Substitutions in a minibinder against RecX

The target is the regulatory protein RecX from Halomonadaceae.

Target sequence: MEKRSSPWRRSSEMAPQTVTTLMEYAVGLLARRDYSVAELHDRLGRRTEDGALIESVIDSLQQQGLQSDTRFAEVFVRSRISRRHGPCRILNELMLKGIEGAAARAALQAADADWYALACEALAARFSAPGNDLREKAKRQRFLAGRGFDGDQTRHALSCAWSPEMDN

Starting binder sequence: EDFEDEDEDETEEEKKRRKAMHFLTAFFLILLKQAGEKRRKAAAERAASGGGVGEEEVEEAGLATIIAVAKRFAPFRDRMLAILAQ

In silico complex, binder last:
């Protein structure tokens, strides 16, 4: 008769982990993209309740340069700019990922994006023409607000996105 | 589960990059597991031959292999992401 593993293992979300198995998991996550330390900690916490094990793995990853909040923020900002997201949304997302507010603002500034031009690009990519009435114009405004552009950036884009002489 | 999977504003080029990275990551994870298993087996064979390798040294050998493979993969991943962003 084949002996089953421990009873909790078959019905549990938590399996025993060693430093090696948890490191293997963490490296697998980092192979896809950078993670903030807060995000990585949360993911490792789904695999084990052993907080000391989690901290040991994170400390090793940071010492080896495999995890960096600074690099995470840099890459995250560039990714969101390529999707034509605005600065308000990107800032909030960085802070939700555990990046401290000053560091998040520094990452945005280091990207040196022209947010006004980006708002124009985002608007023109979604809509082929300016709106003809108040309902259509409001739809375009809500789109840019959802993308995280502020009122000045939105007003700029609505006045300029389809102008052939506007710098994009 | 990552920040790229939840965004419906993903461009067509970003979709191509995500799919390419998905394949690359899948192969990397296979290689990572194979390297770790190979290192653990080698350490266990040295312990069985009376080489004095303890359980802690077997664990350390597996960990060192994982870190070494990850460090070699990281610049390759970064290079591929940079190329795909062009």
């Amino acid at each position: 008769m084949e002996k089953r593993s421990s009873p909790w293992r078959r019905s549990s979300e938590m399996a025993p982990q060693t430093v090696t198995t948890l490191m293997e998991y963490a490296v697998g996550l980092l192979a896809r993209r950078d993670y903030s330390v807060a995000e990585l900690h949360d993911r490792l916490g789904r695999r084990t309740e052993d907080g000391a094990l989690i901290e040991s793995v994170i400390d090793s990853l940071q010492q080896q340069g495999l995890q960096s909040d600074t690099r995470f923020a840099e890459v995250f900002v560039r990714s969101r700019i390529s999707r034509r997201h605005g600065p308000c949304r990107i800032l909030n997302e960085l802070m939700l990922k555990g990046i401290e507010g000053a560091a998040a603002r520094a990452a945005l500034q280091a990207a040196d994006a022209d947010w006004y031009a980006l708002a124009c690009e985002a608007l023109a990519a979604r809509f082929s023409a300016p709106g003809n009435d108040l309902r259509e114009k409001a739809k375009r405004q809500r789109f840019l607000a959802g993308r995280g552009f502020d009122g000045d950036q939105t007003r700029h884009a609505l006045s300029c996105a389809w102008s052939p002489e506007m710098d994009n | 589960e990552d920040f790229e999977d939840e965004d419906e504003d993903e461009t067509e080029e970003e979709k191509k990059r995500r799919k390419a990275m998905h394949f690359l990551t899948a192969f990397f994870l296979i290689l990572l597991k194979q390297a770790g298993e190979k290192r653990r087996k080698a350490a266990a064979e040295r312990a069985a031959s009376g080489g004095g390798v303890g359980e802690e040294e077997v664990e350390e050998a597996g960990l060192a292999t994982i870190i070494a493979v990850a460090k070699r993969f990281a610049p390759f991943r970064d290079r591929m992401l940079a190329i795909l962003a062009q």

All structures and binding effects described here are model predictions, not experimental findings.

The first variant changes binder Ala70 to Gly and Arg77 to Met, and it is a poorer predicted binder than the starting design, which remains the incumbent. In the start, Ala70 rests against target Val27 and Leu66, while Arg77, also in the binder's second helix, hydrogen-bonds to the backbone of target Leu30, lies along Arg33 and forms a salt bridge with Asp34. The variant cannot be placed reliably on the target. Glycine tends to weaken a helix and methionine cannot replace those polar bonds, so either could be responsible.

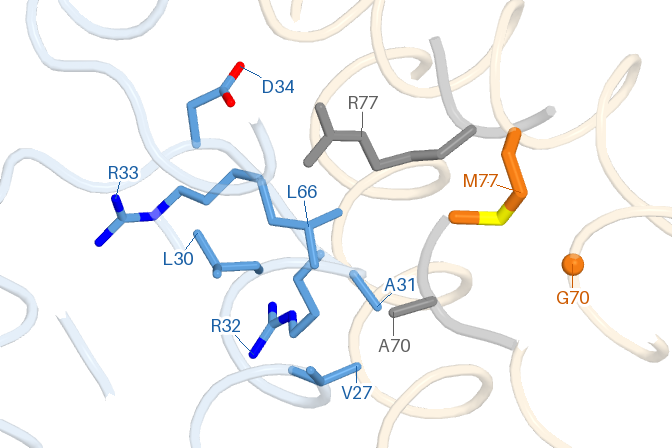
Ala70 to Gly and Arg77 to Met on the earlier pose near target Val27, Leu30, Asp34 and Leu66, with old side chains gray, new ones orange and target residues blue. Here and below, any dashes link polar atoms that lie close in one sampled model; the discussion ignores those that don't recur across predictions.

Changing Phe3 to Leu, in the binder's acidic N-terminal loop, leaves predicted binding about the same, and the incumbent stays. The phenylalanine lies against target Arg33, Phe72 and Phe76, whereas the leucine finds no lasting partner. Binder Glu14 gains a hydrogen bond to target Ser79. The aromatic contact appears dispensable.

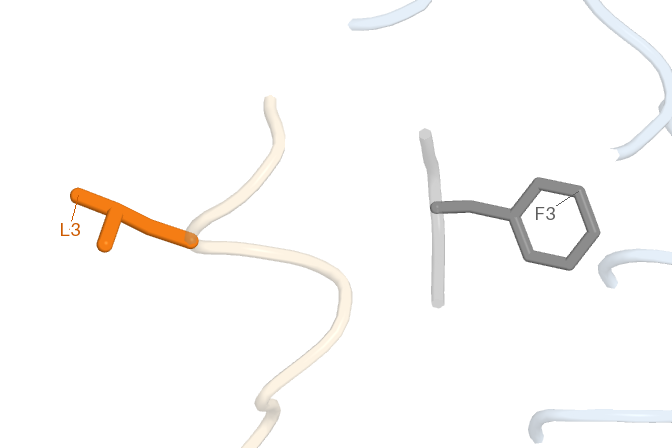
Phe3 to Leu, with the old binder laid onto the new pose and no target residue close enough to draw.

Arg40 to Glu together with Arg77 to Glu gives a poorer predicted binder, and neither is kept. Arg40, in the binder's first helix, only grazes target Thr20, so Arg77 is the likelier cause: a glutamate there would face target Asp34 with a like charge and could not donate a hydrogen bond to the Leu30 backbone. With no dependable pose for the variant, this remains an inference.

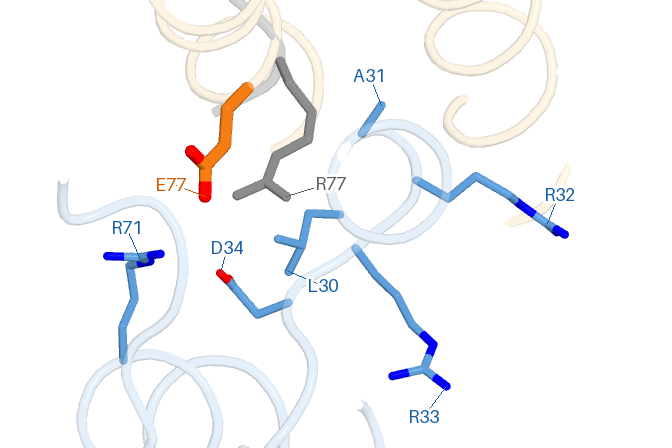
Arg77 to Glu on the earlier pose, near target Leu30, Arg33 and Asp34.

With Asp9 to Asn and Glu14 to Met, the design is again a poorer predicted binder, and the incumbent holds. Asp9, in the binder's loop, hydrogen-bonds to target His85 and pairs with Arg89 and Arg147. Glu14, in the first helix, bonds to target Ser82 and pairs with Arg83. The variant's position is uncertain, plausibly because both substitutions remove negative charge facing a basic patch.

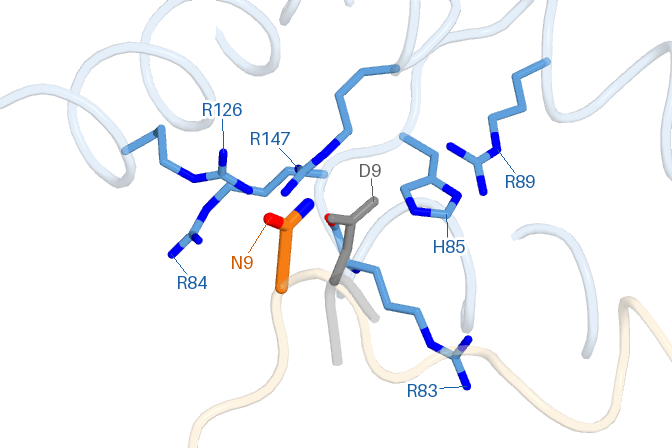
Asp9 to Asn on the earlier pose, near target Arg83, His85, Arg89 and Arg147.

A variant combining Thr25 to Glu with Glu59 to Asn is a poorer predicted binder and is dropped. Thr25, in the binder's first helix, sits against target Arg32. Glu59, in the second, hydrogen-bonds to target Thr18 and Thr20, with backbone atoms also taking part. The shorter, neutral asparagine may fail to sustain that network, but no clear binding mode emerges to show it.

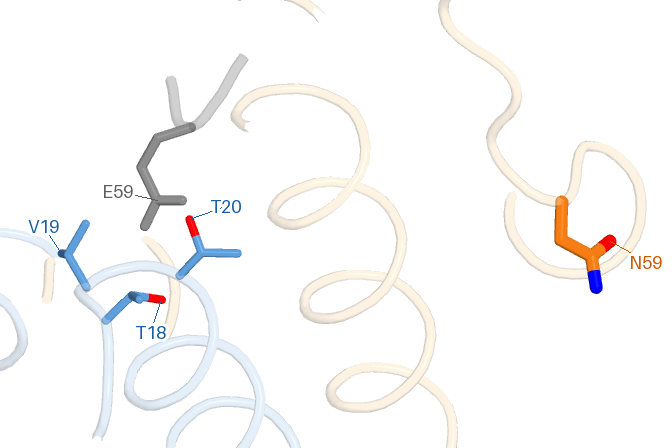
Glu59 to Asn on the earlier pose, beside target Thr18, Val19 and Thr20.

Thr25 to Glu alone also makes a poorer predicted binder, so the incumbent is unchanged. An acid beside target Arg32 might seem attractive, yet the modelled complex becomes unreliable. Perhaps the site, close to the target's helix, has too little room for a longer, charged side chain. This substitution could by itself explain the preceding result.

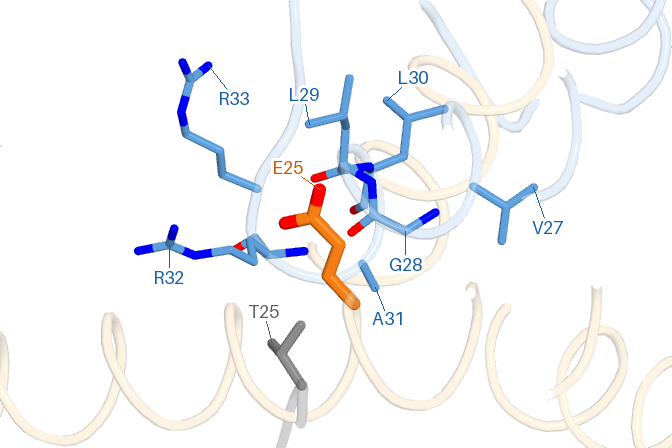
Thr25 to Glu on the earlier pose, near target Gly28, Ala31 and Arg32.

Shortening Glu4 to Asp makes no real difference to predicted binding and is not retained. This binder loop residue brushes target Arg80 as a glutamate and has no persistent contact as an aspartate. The charge is preserved, and there is little to lose.

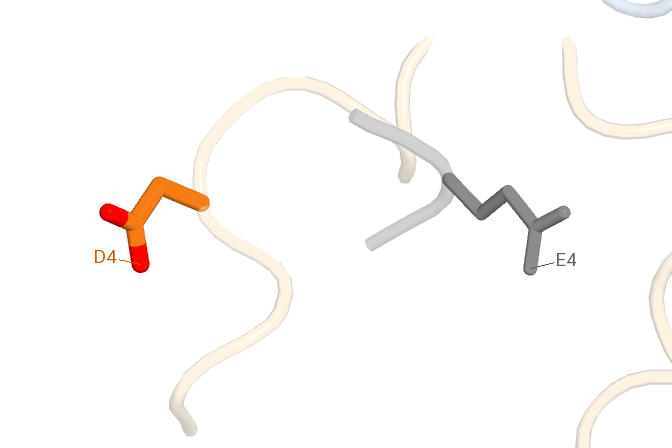
Glu4 to Asp, with the old binder laid onto the new pose and no target residue in drawing range.

Asp9 to Lys with Phe73 to Leu yields a poorer predicted binder, which is set aside. The lysine puts positive charge where the aspartate pairs with target Arg89 and Arg147, and the leucine replaces a ring in the binder's second helix that touches target Ala31. Repulsion is a reasonable suspect, though the variant has no trustworthy pose and the two effects cannot be separated.

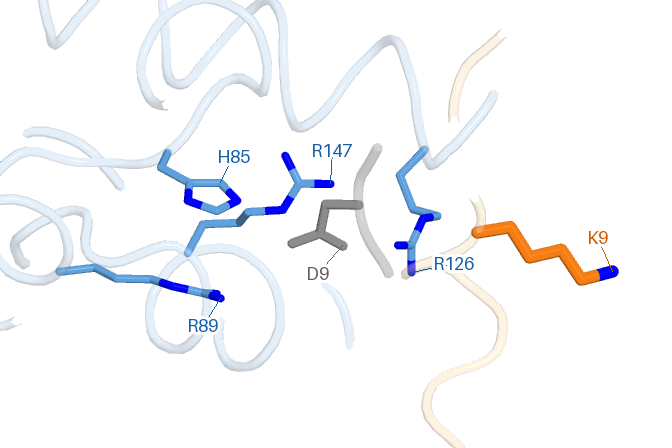
Asp9 to Lys on the earlier pose, near target His85, Arg89 and Arg147.

The variant with Phe3 to Asp and His22 to Lys is a better predicted binder and becomes the incumbent. The contacts do not explain why. Binder residue 3 gives up its packing on target Arg33, Phe72 and Phe76, residue 22 in the first helix loses its faint touch on Arg32, and neither settles on a new partner. Binder Glu14 gains the bond to target Ser79, but it also does so with Phe3 to Leu, without benefit. Binder Leu29 leaves target Gly28.

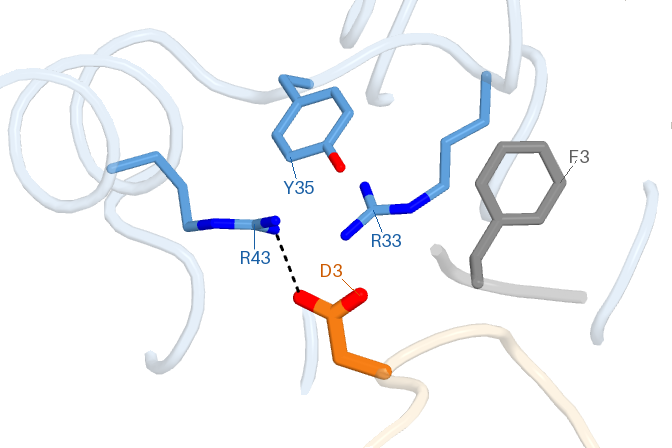
Phe3 to Asp, with the old binder laid onto the new pose, near target Arg33, Tyr35 and Arg43.

Changing Met21 to Asp and Ile67 to Ser produces a far poorer predicted binder, and the incumbent stands. Met21, in the binder's first helix, lightly touches target Ala31 and Arg32, and Ile67, in the second, leans on target Gln64. The variant has no convincing placement. Both substitutions trade a hydrophobic side chain for a short polar one less suited to a helix, which may harm the binder's fold as well as its packing.

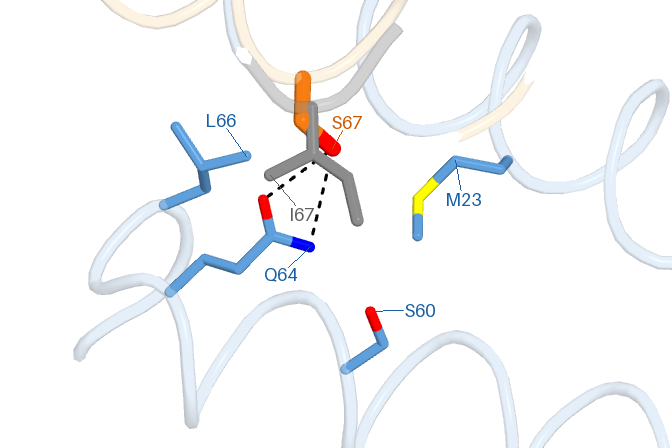
Ile67 to Ser, near target Met23, Ser60, Gln64 and Leu66.

Ala74 to Phe gives a far better predicted binder, which takes over as the incumbent. The alanine, in the binder's second helix, makes no steady contact, while the ring reaches target Leu30, Ala31 and Leu66, apparently covering a hydrophobic surface that was left unused. In the first helix, binder Met21 now packs against target Arg32, and Thr25 meets target Ala31 and hydrogen-bonds to its backbone. Binder Phe73 loses its contact with Ala31, and binder Asp2 its salt bridge to Arg32. Here the gain can be assigned to a single substitution.

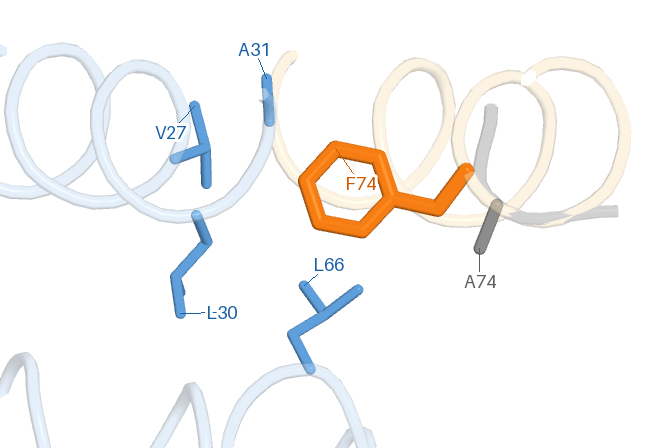
Ala74 to Phe, with target Val27, Leu30, Ala31 and Leu66.

Glu1 to Arg with Asp5 to Asn is neither a better nor a poorer predicted binder, and is not carried forward. Both loop residues disengage: binder Glu1 loses a salt bridge to target Arg43, and Asp5 loses one to Arg80 along with a backbone hydrogen bond to Arg83. Binder Asp7 also stops pairing with Arg83. These ion pairs, on a probably mobile tail, seem to be worth little.

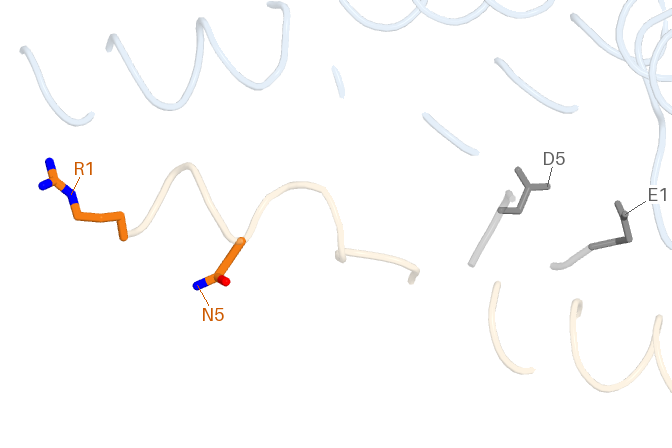
Glu1 to Arg and Asp5 to Asn, with the old binder laid onto the new pose and no target residue near enough to show.

Pairing Leu32 to Ile with Glu59 to Asn results in a poorer predicted binder, so the incumbent remains. Leu32, in the binder's first helix, by now only skims target Glu24 and Val27, and the isoleucine packs on Glu24. Asn59 keeps a backbone hydrogen bond to target Thr20 but loses the glutamate's other bonds to Thr18 and Thr20 and its packing on Val19. Binder Arg77 gains contact with target Ala31. The depleted network at position 59 is the more likely cause, though it is not isolated.

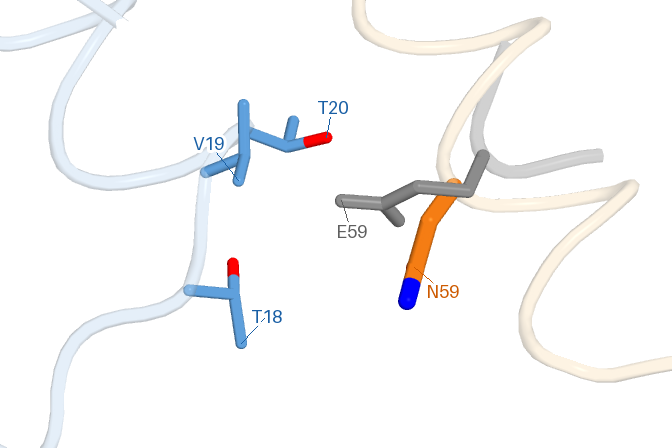
Glu59 to Asn, beside target Thr18, Val19 and Thr20.

A far poorer predicted binder comes from Asp9 to Gln with Ala70 to Trp, and both are discarded. Gln9 loses the aspartate's hold on target Arg83 and His85. Trp70 adds target Leu30 and Ala31 to the alanine's contacts with Val27 and Leu66, but the binder shifts, separating its Asp7 from target Arg83, Glu14 from Ser79 and Lys71 from Leu66. The indole may be competing for the surface that binder Phe74 already covers, although the lost aspartate could matter too.

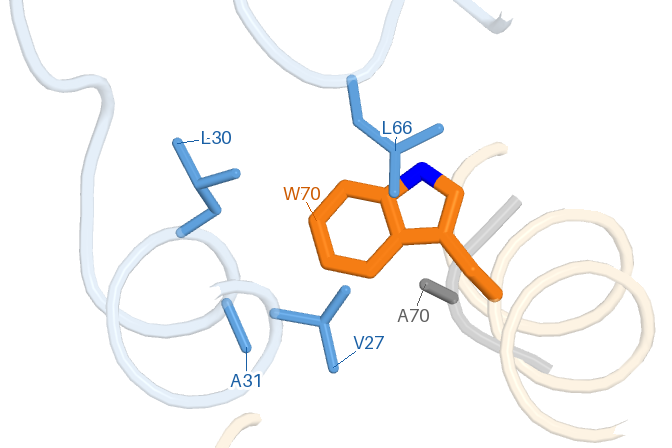
Ala70 to Trp, with target Val27, Leu30, Ala31 and Leu66.

On its own, Leu32 to Lys makes a poorer predicted binder and does not displace the incumbent. The lysine does form a salt bridge with target Glu24, but the pose moves. Binder Thr11 gains contact with target Ser82 and Leu63 with Thr20, while binder Asp7, Asp9 and Thr25 lose their bonds to target Arg83, His85 and Ala31, respectively. The new ion pair seems not to repay that disturbance.

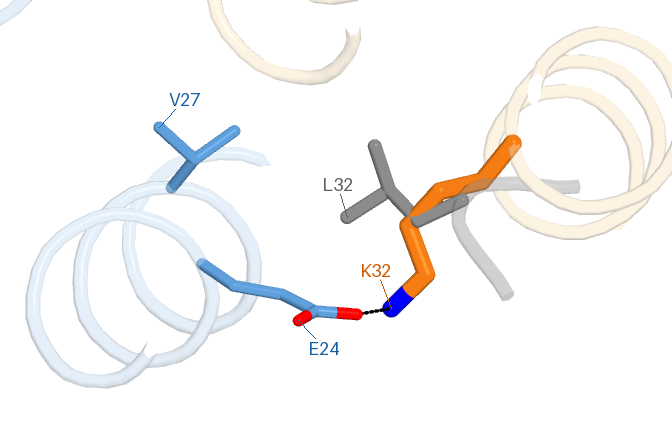
Leu32 to Lys, beside target Glu24 and Val27.

Met21 to Leu with Thr25 to Ser is a better predicted binder and becomes the incumbent. Binder Leu21 packs against target Arg32 as the methionine did. Ser25 still touches target Ala31 and Arg32, though without the threonine's hydrogen bond to the Ala31 backbone, and binder Glu14 now also packs on target Ser79. The contacts offer no clear reason for the gain, and neither substitution can be credited alone.

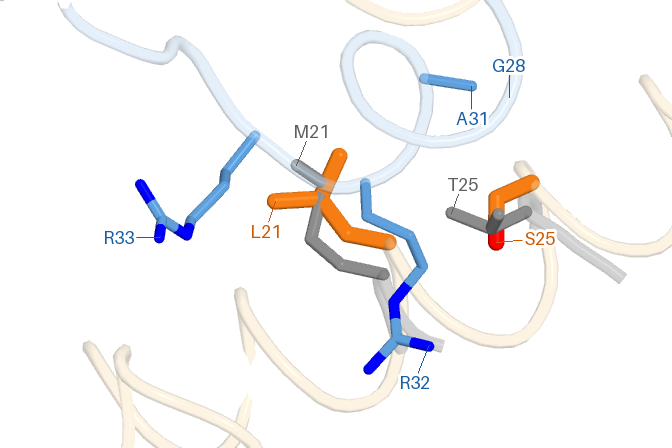
Met21 to Leu and Thr25 to Ser, near target Gly28, Ala31 and Arg32.

This variant is the best overall, a far better predicted binder than the start, with a confidently modelled interface. It carries Phe3 to Asp, Met21 to Leu, His22 to Lys, Thr25 to Ser and Ala74 to Phe.

Final binder sequence: EDDEDEDEDETEEEKKRRKALKFLSAFFLILLKQAGEKRRKAAAERAASGGGVGEEEVEEAGLATIIAVAKRFFPFRDRMLAILAQ

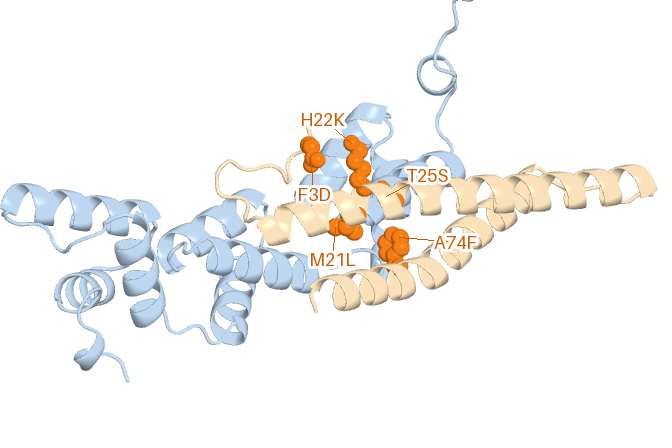
The final complex, with the target pale blue, the binder pale orange and side chains that differ from the start as orange spheres.

The predictions favor hydrophobic coverage of the target surface formed by Met23, Val27, Leu30, Ala31 and Leu66. The clearest evidence is for an aromatic ring at binder position 74, which works alongside Phe28, Leu63, Ile66 and a small Ala70. Near target Ala31 and Arg32, the favored design has a hydrophobic residue at binder position 21 and a small hydroxyl side chain at 25.

Around that core, the predictions favor keeping binder Glu59 at target Thr18 and Thr20, Arg77 at the Leu30 and Ala31 backbone, Ile67 against Gln64, and the acidic Asp9 and Glu14 at the patch around Arg83 and His85, though these rest on paired substitutions. The first few binder residues tolerate change. Glutamate at binder position 25 and lysine at 32 are best avoided, as probably are glycine or tryptophan at 70 and short polar residues at 21 and 67. A new salt bridge or extra packing is not favored when it comes with a shift that breaks existing contacts.